A phenylalanine on one of the target's loops is the most distinctive residue of this site, with several antibody residues gathered around it. The target is the probable chemoreceptor glutamine deamidase CheD from Bacillota, and the binder is an antibody Fv.

Target sequence: MSSDDIRVGIADYKIGQAPHRIMTVGLGSCIGTIIYDEKSKVGGLSHIMLPDSKPFSAKSDVNPAKFADTAIPLMYQQLKRRVPNGRFKAKVVGGANMFSFKSATSGTGNIGQRNAEAVMEVLKELRIPVVASHTGGNSGRTMIVDLDDFTCMVRIVHQDVIYI

Starting design: VH: QVQLVQSGAEVKKPGASVKVSCKASGYDINDYLINWVRQAPGQGLEWMGWILPVYGDTDYAQKVQGRVTMTADTSTSTAYMDLRSLRSDDTAVYYCARLSHFSAHAYMDVWGQGTTVTVSS VL: DIVMTQTPLSLSVTPGQPASISCKSSQSVYDSGRGQQLYWYLQKPGQPPQLLIYEASNRYSGVPDRFSGSGSGTDFTLKISRVEAEDVGIYYCMQLFEYPLTFGQGTKVEIK

Predicted complex (target, then binder):
């Protein structure tokens, strides 16, 4: 039932459990990250926009859910409180390059690649294994995770659905 | 309210420089590219370059390469376009426009009001 | 660079009548991940361009449904089902398939 889905907006994260699905839409250069425990059937889905909060440390009212380096650790802390003995795994979706840069002077800031690398680095630091990923390319994606078995459906713009 | 507000009109002599500002409000300037586009009198639209304010990355149109510098001050939410060694054919209205990169759709949806630059002797 | 060619360059339309503008690109602007990278803008007198249609056929938020876009690959069309006085201005197509971004020459729409 799609109306019972837990929907995660941009620069946000939410935690849910079976029997719900948890999803996020509109992944261009952004990254969706599910962190979950198979036994308890509890998972958290994060939708980050930027890799690194440190350049924003002087600003007030910074949303920590926007950045890989703050959103993922904060969500993981909440997951650990909910499931202290959990054995957490992750799946990662998104990080498309939404532009083609052809200029000889282009230093090509692939924001999608930077976001994906940041998420992977944070997960590595937290010692959370990434068991599947669908990142890069130039396609928009929707990430839908069944919290019963953590099958991740990836809807790719102009392509068939895949499962990871 | 999302908007881009540009600095006022400029009159310059050939060989001078101009720096146009583009202040973002109602959204975080770090979430979007800023494109600069100009329009000579009675003519169409010409892309000049882009800046990615969050990283400071830029790319410039070949026609203005070497004469233009695009910068951003994220603390004031302002992008800048500095065009040097002005010529009479640089007379135009200069626009900034934001371009999304984080969603599944990319488009330039919000444009500044334009800055008229007149280069005459 | 991708050349965008608009036809006609000028239209004079009786109010309430339809208008149709063609845009042809010198190469395909279709991207398998991003779709048809073709955009339509209206520039009203004394104003900046405003987005009408993105990815060939999608109306931007707030754009009236009398505007529609169609086409694929290299051939695209903007239609206005019934032209109103507020639709006066210059219409541009633009490609976002690759940099440099390029625009059509513009189509001036006037009311007669």
């Amino acid at each position: 039932m799609s109306s019972d889905d837990i929907r995660v907006g941009i620069a946000d994260y939410k935690i849910g459990q079976a029997p719900h699905r948890i999803m996020t839409v509109g992944l261009g250069s952004c990254i969706g990250t599910i962190i979950y425990d198979e036994k308890s059937k509890v998972g958290g889905l994060s939708h980050i926009m930027l890799p690194d909060s440190k350049p924003f440390s002087a600003k007030s009212d910074v949303n920590p859910a926007k950045f890989a380096d703050t959103a993922i650790p904060l969500m993981y802390q909440q997951l650990k409180r909910r499931v202290p003995n959990g054995r957490f795994k992750a799946k990662v979706v998104g990080g498309a390059n939404m532009f083609s840069f052809k200029s000889a002077t282009s230093g090509t800031g692939n924001i999608g690649q930077r976001n994906a690398e940041a998420v992977m680095e944070v997960l590595k630091e937290l010692r959370i294994p990434v068991v599947a990923s669908h990142t890069g390319g130039n396609s928009g994606r929707t990430m839908i995770v069944d919290l019963d078995d953590f099958t991740c459906m990836v809807r790719i713009v102009h392509q068939d659905v895949i499962y990871i | 309210q999302v908007q881009l507000v540009q600095s006022g009109a400029e009159v310059k002599k050939p060989g001078a420089s101009v720096k146009v500002s583009c202040k973002a409000s109602g959204y975080d300037i770090n979430d979007y590219l800023i494109n600069w586009v100009r329009q000579a009198p009675g003519q169409g639209l010409e892309w000049m370059g882009w800046i990615l304010p969050v990283y400071g990355d830029t790319d410039y149109a070949q026609k203005v390469q070497g004469r233009v510098t695009m910068t951003a001050d994220t603390s004031t939410s302002t992008a800048y376009m500095d065009l040097r060694s002005l010529r009479s054919d640089d007379t135009a209205v200069y626009y900034c426009a934001r371009l999304s990169h984080f969603s599944a759709h990319a488009y330039m949806d919000v444009w500044g009001q334009g800055t008229t630059v007149t280069v005459s002797s | 660079d991708i050349v965008m060619t608009q036809t006609p360059l000028s239209l004079s339309v009786t109010p309430g009548q339809p208008a149709s503008i063609s845009c042809k690109s010198s190469q395909s602007v279709y991207d398998s991940g991003r779709g048809q990278q073709l955009y339509w803008y209206l520039q009203k007198p004394g104003q900046p361009p405003q987005l009408l249609i993105y990815e060939a056929s999608n109306r931007y938020s707030g754009v009236p449904d009398r505007f529609s876009g169609s086409g694929s690959g290299t051939d695209f069309t903007l239609k206005i089902s019934r032209v109103e006085a507020e639709d006066v201005g210059i219409y541009y197509c633009m490609q976002l398939f690759e940099y440099p971004l390029t625009f059509g020459q513009g189509t001036k729409v006037e009311i007669k």

That phenylalanine is target Phe99. Binder residues always carry VH or VL, and numbering runs sequentially along each chain, not by an antibody scheme. Structures and changes in binding alike are computed, not measured. Each trial is compared with the working design, the best variant up to that point.

## Trial 1: VH position 100

The VH Ser100→Val variant is predicted to bind worse than the starting design, which stays in place. This CDR-H3 serine only grazes target Phe99, and the valine variant has no reliable pose. A branched, nonpolar side chain may suit the loop poorly, but the contacts don't settle it.

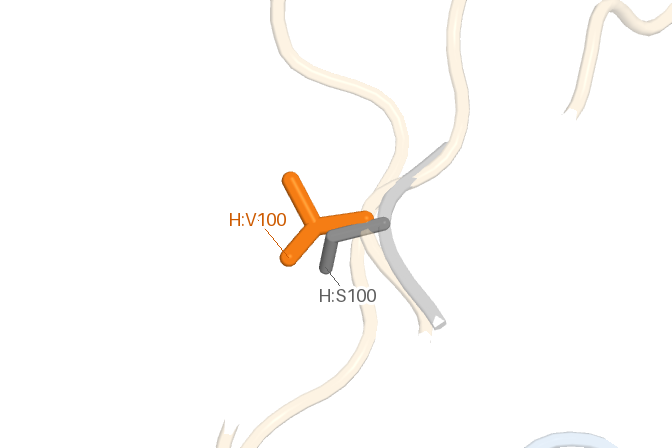
VH Ser100→Val, with the old side chain gray and the new one orange; target residues, blue in close-ups, are too distant to appear here. Each close-up shows one of several predicted models, with close polar atoms joined by dashes; some don't hold up in repeat predictions, and the text doesn't count them.

## Trial 2: VH position 101

What VH His101→Gln does is reduce predicted binding, so the histidine stays. It lies against target Phe99 and Ile111 and hydrogen-bonds to target Ser29 through both backbone and side chain. The variant cannot be placed with confidence. Glutamine can make hydrogen bonds too, so what it lacks may be the flat ring that also packs.

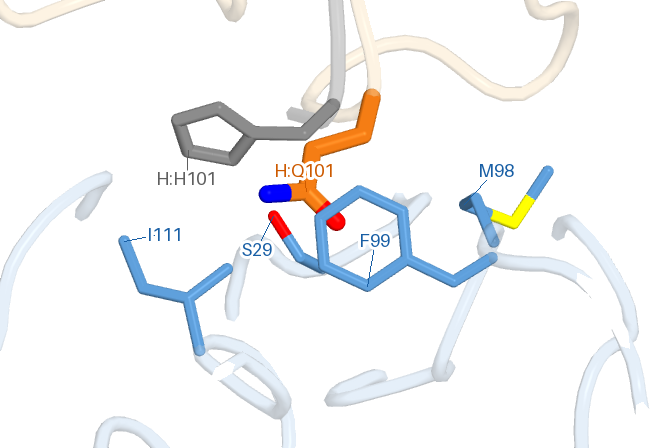
VH His101→Gln with target Ser29, Met98, Phe99 and Ile111.

## Trial 3: VH position 57

With VH Asp57→Glu, the predicted strength of binding grows, and the edit enters the working design. The CDR-H2 aspartate forms a salt bridge with target Arg114 and a hydrogen bond to the backbone of target Gly109. Glutamate keeps both and adds packing against target Thr108, plausibly thanks to its extra methylene. Elsewhere, VL Arg34 picks up target Asn138, while VH Tyr55 lets go of target Pro51.

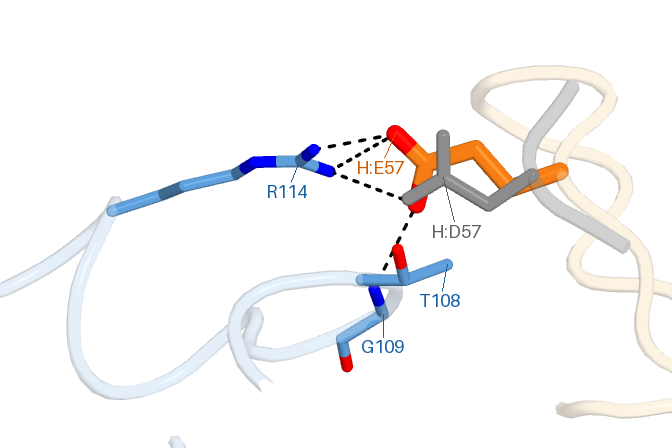
VH Asp57→Glu with target Thr108, Gly109 and Arg114.

## Trial 4: VL position 33

In silico, VL Gly33→Pro looks like a severe downgrade, and it is dropped. The CDR-L1 glycine skims target Asn138, Ser139, Gly140, Val157 and His158, while the proline variant yields no trustworthy complex. Proline adds bulk, restricts the backbone and removes its amide hydrogen, any of which could upset a loop passing this close to the target.

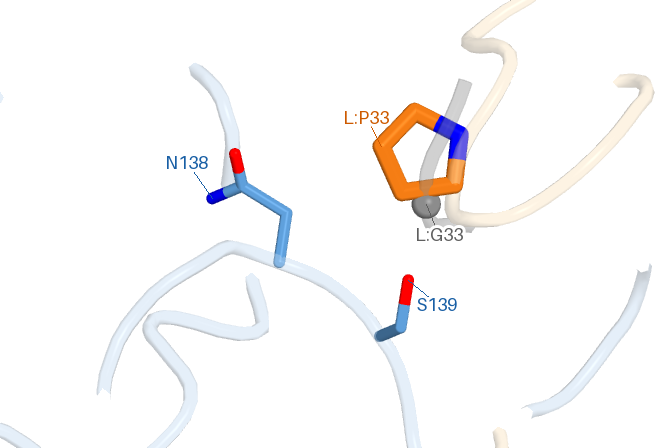
VL Gly33→Pro beside target Asn138 and Ser139.

## Trial 5: VH position 103

Predicted binding for VH Ser103→Thr is about equal to that of the working design, which keeps its serine. Both residues only brush target Gly26, Leu27, Gly28 and Met98. There appears to be room for the added methyl, but little for it to do.

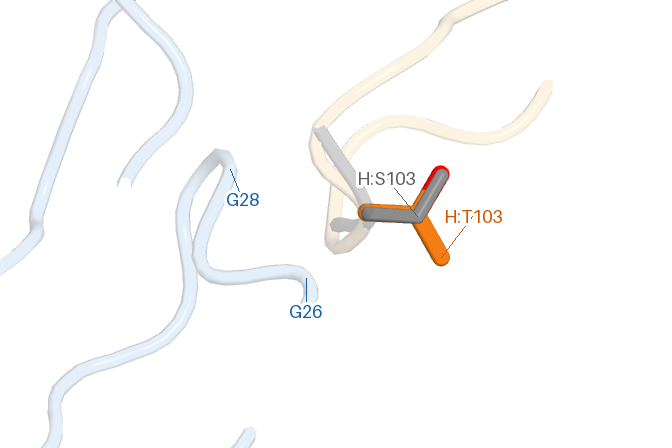
VH Ser103→Thr near target Gly26 and Gly28.

## Trial 6: VL position 97

The VL Phe97→Leu variant is predicted to perform on par with the working design and is not carried forward. The CDR-L3 phenylalanine hardly reaches target Ser100, and leucine makes no consistent contact, though VH Ala106 gains packing on target Phe99. The ring seems to contribute little to the interface.

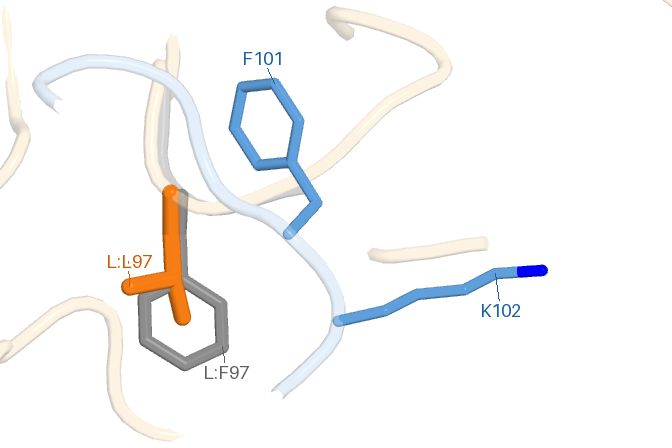
VL Phe97→Leu with target Phe101 and Lys102.

## Trial 7: VL position 34

VL Arg34→Phe sharply reduces modelled binding, so the arginine remains. It rests against target Met98 and Asn138, and with phenylalanine no dependable pose emerges. A flexible chain with a polar tip can lie along both a methionine and an amide, which a rigid nonpolar ring probably manages less well.

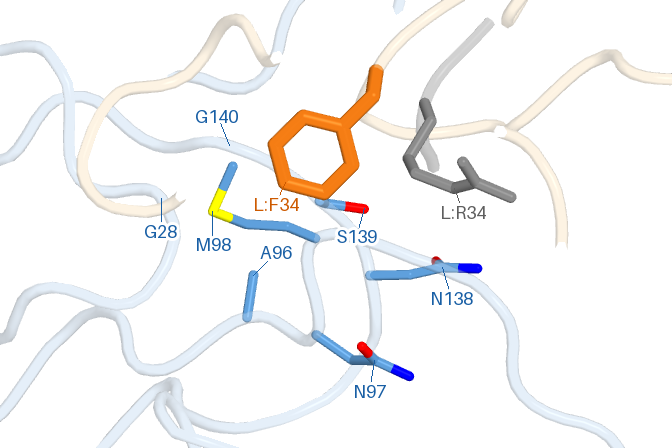
VL Arg34→Phe among target residues including Asn97, Met98, Asn138 and Ser139.

## Trial 8: VH position 103

For VH Ser103→Tyr, the expected strength of binding shrinks, and the edit is set aside. Tyrosine packs against target Ile10, whereas serine only lightly meets target Gly26 to Gly28 and Met98. A new contact need not be a net gain. Since threonine is tolerated, the likely trouble is fitting a large ring so near the target's backbone.

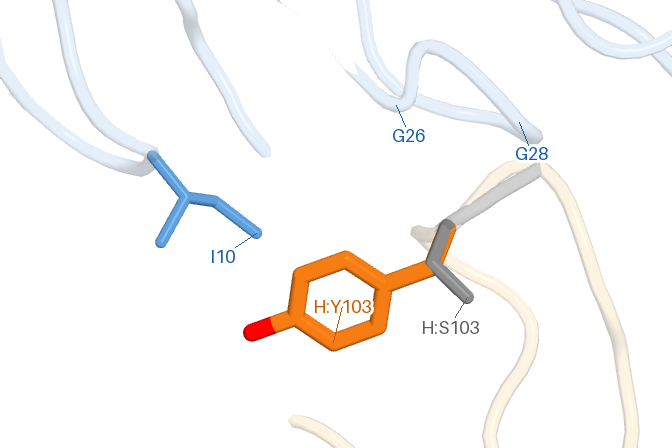
VH Ser103→Tyr with target Ile10, Gly26 and Gly28.

## Trial 9: VH position 100 and VL position 98

Modelled together, VH Ser100→Asn and VL Glu98→Gln look like an upgrade, and both join the working design. The asparagine grazes target Phe99 just as serine does, and the glutamine gives up glutamate's faint contact with target Lys102. The new interaction lies elsewhere, in a backbone hydrogen bond between VH Ala104 and target Gly26. CDR-H3 may be sitting more favorably, but neither edit can take the credit alone.

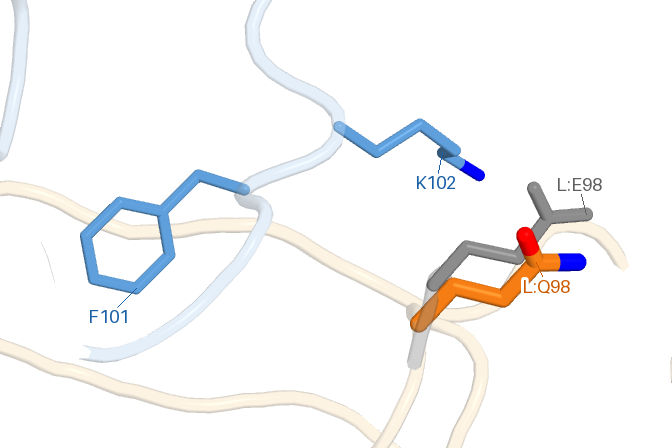
VL Glu98→Gln with target Phe101 and Lys102.

## Trial 10: Position 31 of VH and VL

Predicted binding for VH Asp31→Met with VL Asp31→His is far worse than that of the working design, and neither is kept. VH Asp31 packs against target Met49 and pairs with target Lys66, while VL Asp31 hydrogen-bonds to target Asn138. The variant has no reliable pose. Losing either carboxylate could be costly, and this trial cannot separate them.

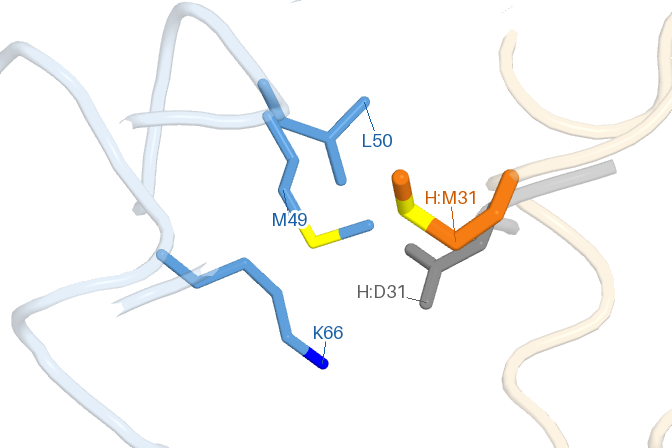
VH Asp31→Met with target Met49, Leu50 and Lys66.

## Trial 11: VH position 59

The VH Asp59→Ser variant is computed to bind about as well as the working design, which is left unchanged. The aspartate has no steady partner in that design, whereas serine hydrogen-bonds to target Ser103. Such a bond may do little more than replace one to water.

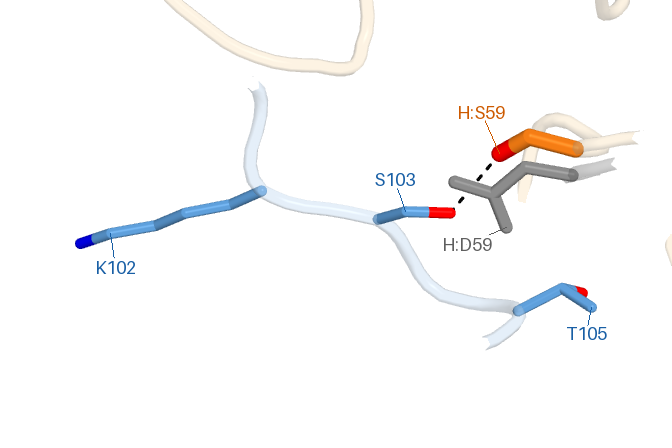
VH Asp59→Ser with target Lys102, Ser103 and Thr105.

## Trial 12: VH position 100

The effect of VH Asn100→Leu is to lower predicted binding, so asparagine is retained. Both only graze target Phe99, but the surroundings shift. VH Trp50, VH Tyr55 and VH Asp59 gain contacts with target Phe99, Pro51 and Ser103, respectively, while VH His101 loses its backbone-to-backbone hydrogen bond with target Ser29. Taken with the valine result, this suggests that a polar residue here helps hold CDR-H3 in position.

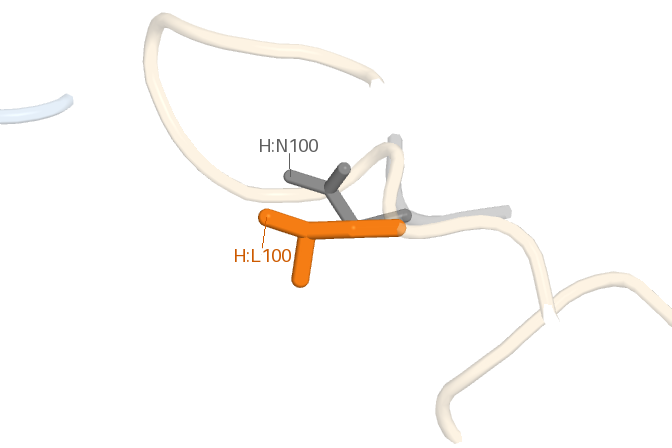
VH Asn100→Leu, with no target residue near enough to be drawn.

## Trial 13: VH position 55

With VH Tyr55→Val, computed binding strength falls steeply, and the tyrosine stays. Its ring lies against target Arg114, the same residue that pairs with VH Glu57. The valine variant cannot be confidently positioned. Aromatic rings make good partners for arginine, and a short aliphatic side chain is probably a poor substitute.

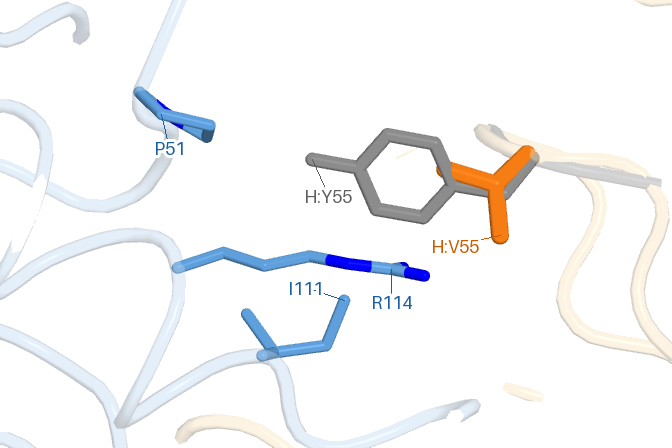
VH Tyr55→Val, laid onto the earlier design's pose, with target Pro51, Ile111 and Arg114.

## Trial 14: VH position 99

In the prediction, VH Leu99→Lys looks like a major downgrade, and it is discarded. Leucine packs against target Phe99; lysine trades that for a hydrogen bond to the backbone of target Met98. The bond presumably cannot repay both the lost packing and the cost of bringing a charge into a nonpolar neighborhood.

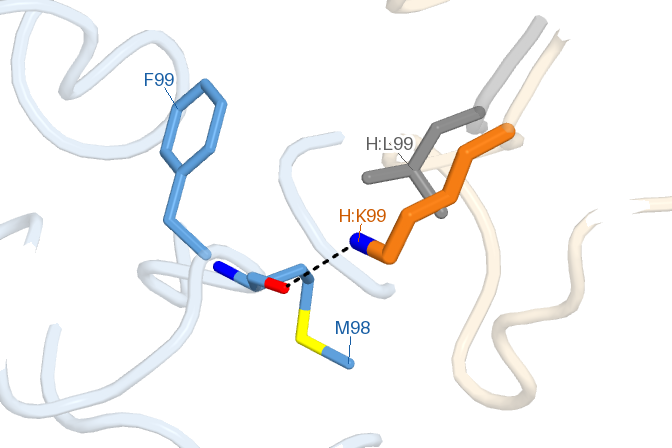
VH Leu99→Lys with target Met98 and Phe99.

## Trial 15: VH position 55

Expected binding for VH Tyr55→Ile is far below that of the working design, so tyrosine again remains. As with valine, the ring that meets target Arg114 is gone and no convincing pose results. A somewhat larger aliphatic group is no rescue, which points to a need for tyrosine's reach, aromatic face or hydroxyl.

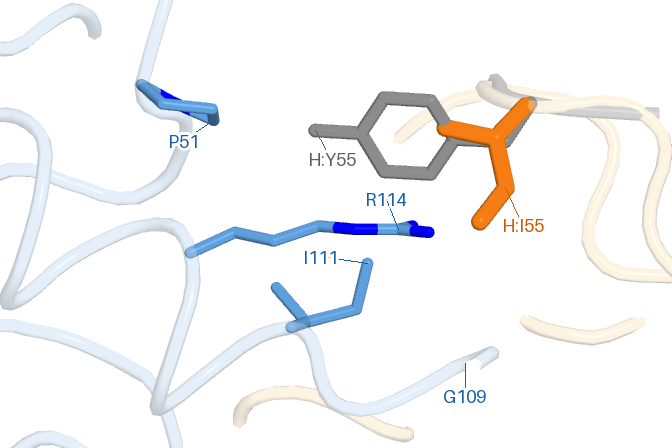
VH Tyr55→Ile, laid onto the earlier design's pose, with target Pro51, Gly109, Ile111 and Arg114.

## Trial 16: VH position 31 and VL position 30

The variant with VH Asp31→Gln and VL Tyr30→Gln is predicted to perform worse than the working design, and both edits are dropped. VH Gln31 still packs against target Met49 but loses the salt bridge to target Lys66. The backbone bond between VH Ala104 and target Gly26 also disappears. VL position 30 has no steady target contact either way, so the lost charge is the natural suspect, although an indirect effect of the VL edit remains possible.

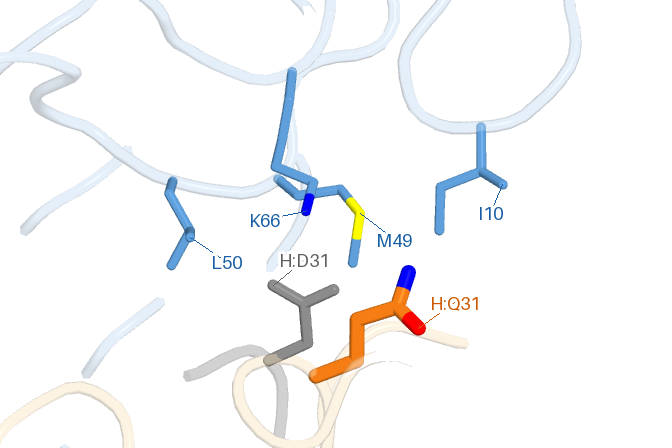
VH Asp31→Gln with target Ile10, Met49, Leu50 and Lys66.

## Trial 17: VH position 102

VH Phe102→Thr greatly boosts predicted binding and enters the working design. Phenylalanine packs against target Ile10, Cys30 and Met49, with backbone hydrogen bonds to target Gly28 and Ser29. Of these, threonine keeps the Ile10 and Cys30 packing and the Gly28 bond.

Other contacts rearrange. VH Trp50 and VH Leu52 close on target Phe99 as VH Leu99 leaves it, and VH Leu52 gives up target Ile111. VH Asp28 switches its salt bridge from target Lys66 to Lys59. The local contacts alone don't explain the gain; perhaps the smaller side chain lets the whole Fv settle better.

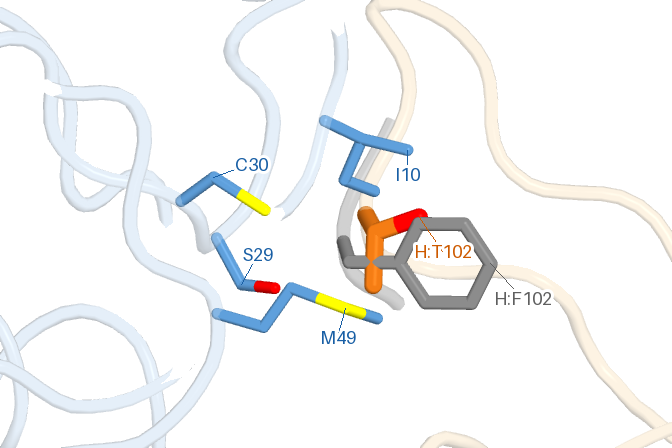
VH Phe102→Thr with target Ile10, Ser29, Cys30 and Met49.

## The final design

The best design in the series carries VH Asp57→Glu, VH Ser100→Asn, VH Phe102→Thr and VL Glu98→Gln. It is predicted to bind far better than the starting design, and its interface is modelled with confidence.

Final design: VH: QVQLVQSGAEVKKPGASVKVSCKASGYDINDYLINWVRQAPGQGLEWMGWILPVYGETDYAQKVQGRVTMTADTSTSTAYMDLRSLRSDDTAVYYCARLNHTSAHAYMDVWGQGTTVTVSS VL: DIVMTQTPLSLSVTPGQPASISCKSSQSVYDSGRGQQLYWYLQKPGQPPQLLIYEASNRYSGVPDRFSGSGSGTDFTLKISRVEAEDVGIYYCMQLFQYPLTFGQGTKVEIK

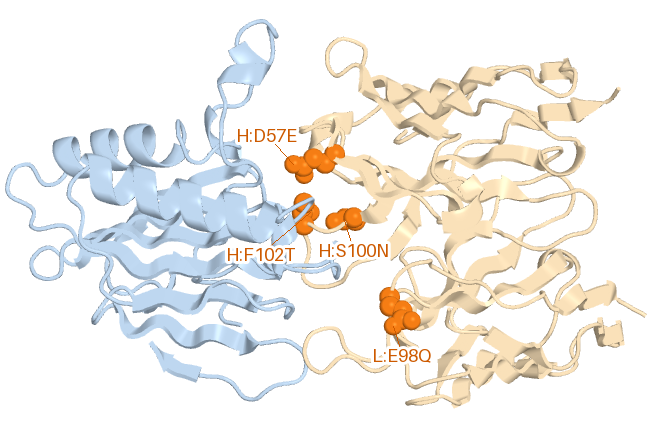
The whole final complex, with the target pale blue, the binder pale orange and the side chains that differ from the start as orange spheres.

## What this target wants

The predictions favor a CDR-H3 that hydrogen-bonds to the backbone of target Gly28 and Ser29, with histidine at VH 101 and compact side chains beside it: threonine at VH 102, and serine or threonine at VH 103. Large aromatics fare worse at those two positions. VH 100 does better with a small polar residue than with valine or leucine, although asparagine's advantage over serine is seen only alongside VL Gln98.

Around target Phe99, the favored design offers nonpolar and aromatic surfaces, including VH Leu33, VH Trp50, VH Leu52 and VL Tyr99. Target Arg114 is best met by tyrosine at VH 55 and glutamate at VH 57. In CDR-L1, the predictions favor keeping VL Gly33 and VL Arg34 near target Asn138 and Ser139. They also lean toward aspartate at VH 31, facing target Lys66, and less certainly at VL 31, though both rest on paired edits.

VH 59 and VL 97 tolerate the substitutions tried. The single edits most to avoid, by predicted binding, are a branched aliphatic at VH 55, lysine at VH 99, proline at VL 33 and phenylalanine at VL 34.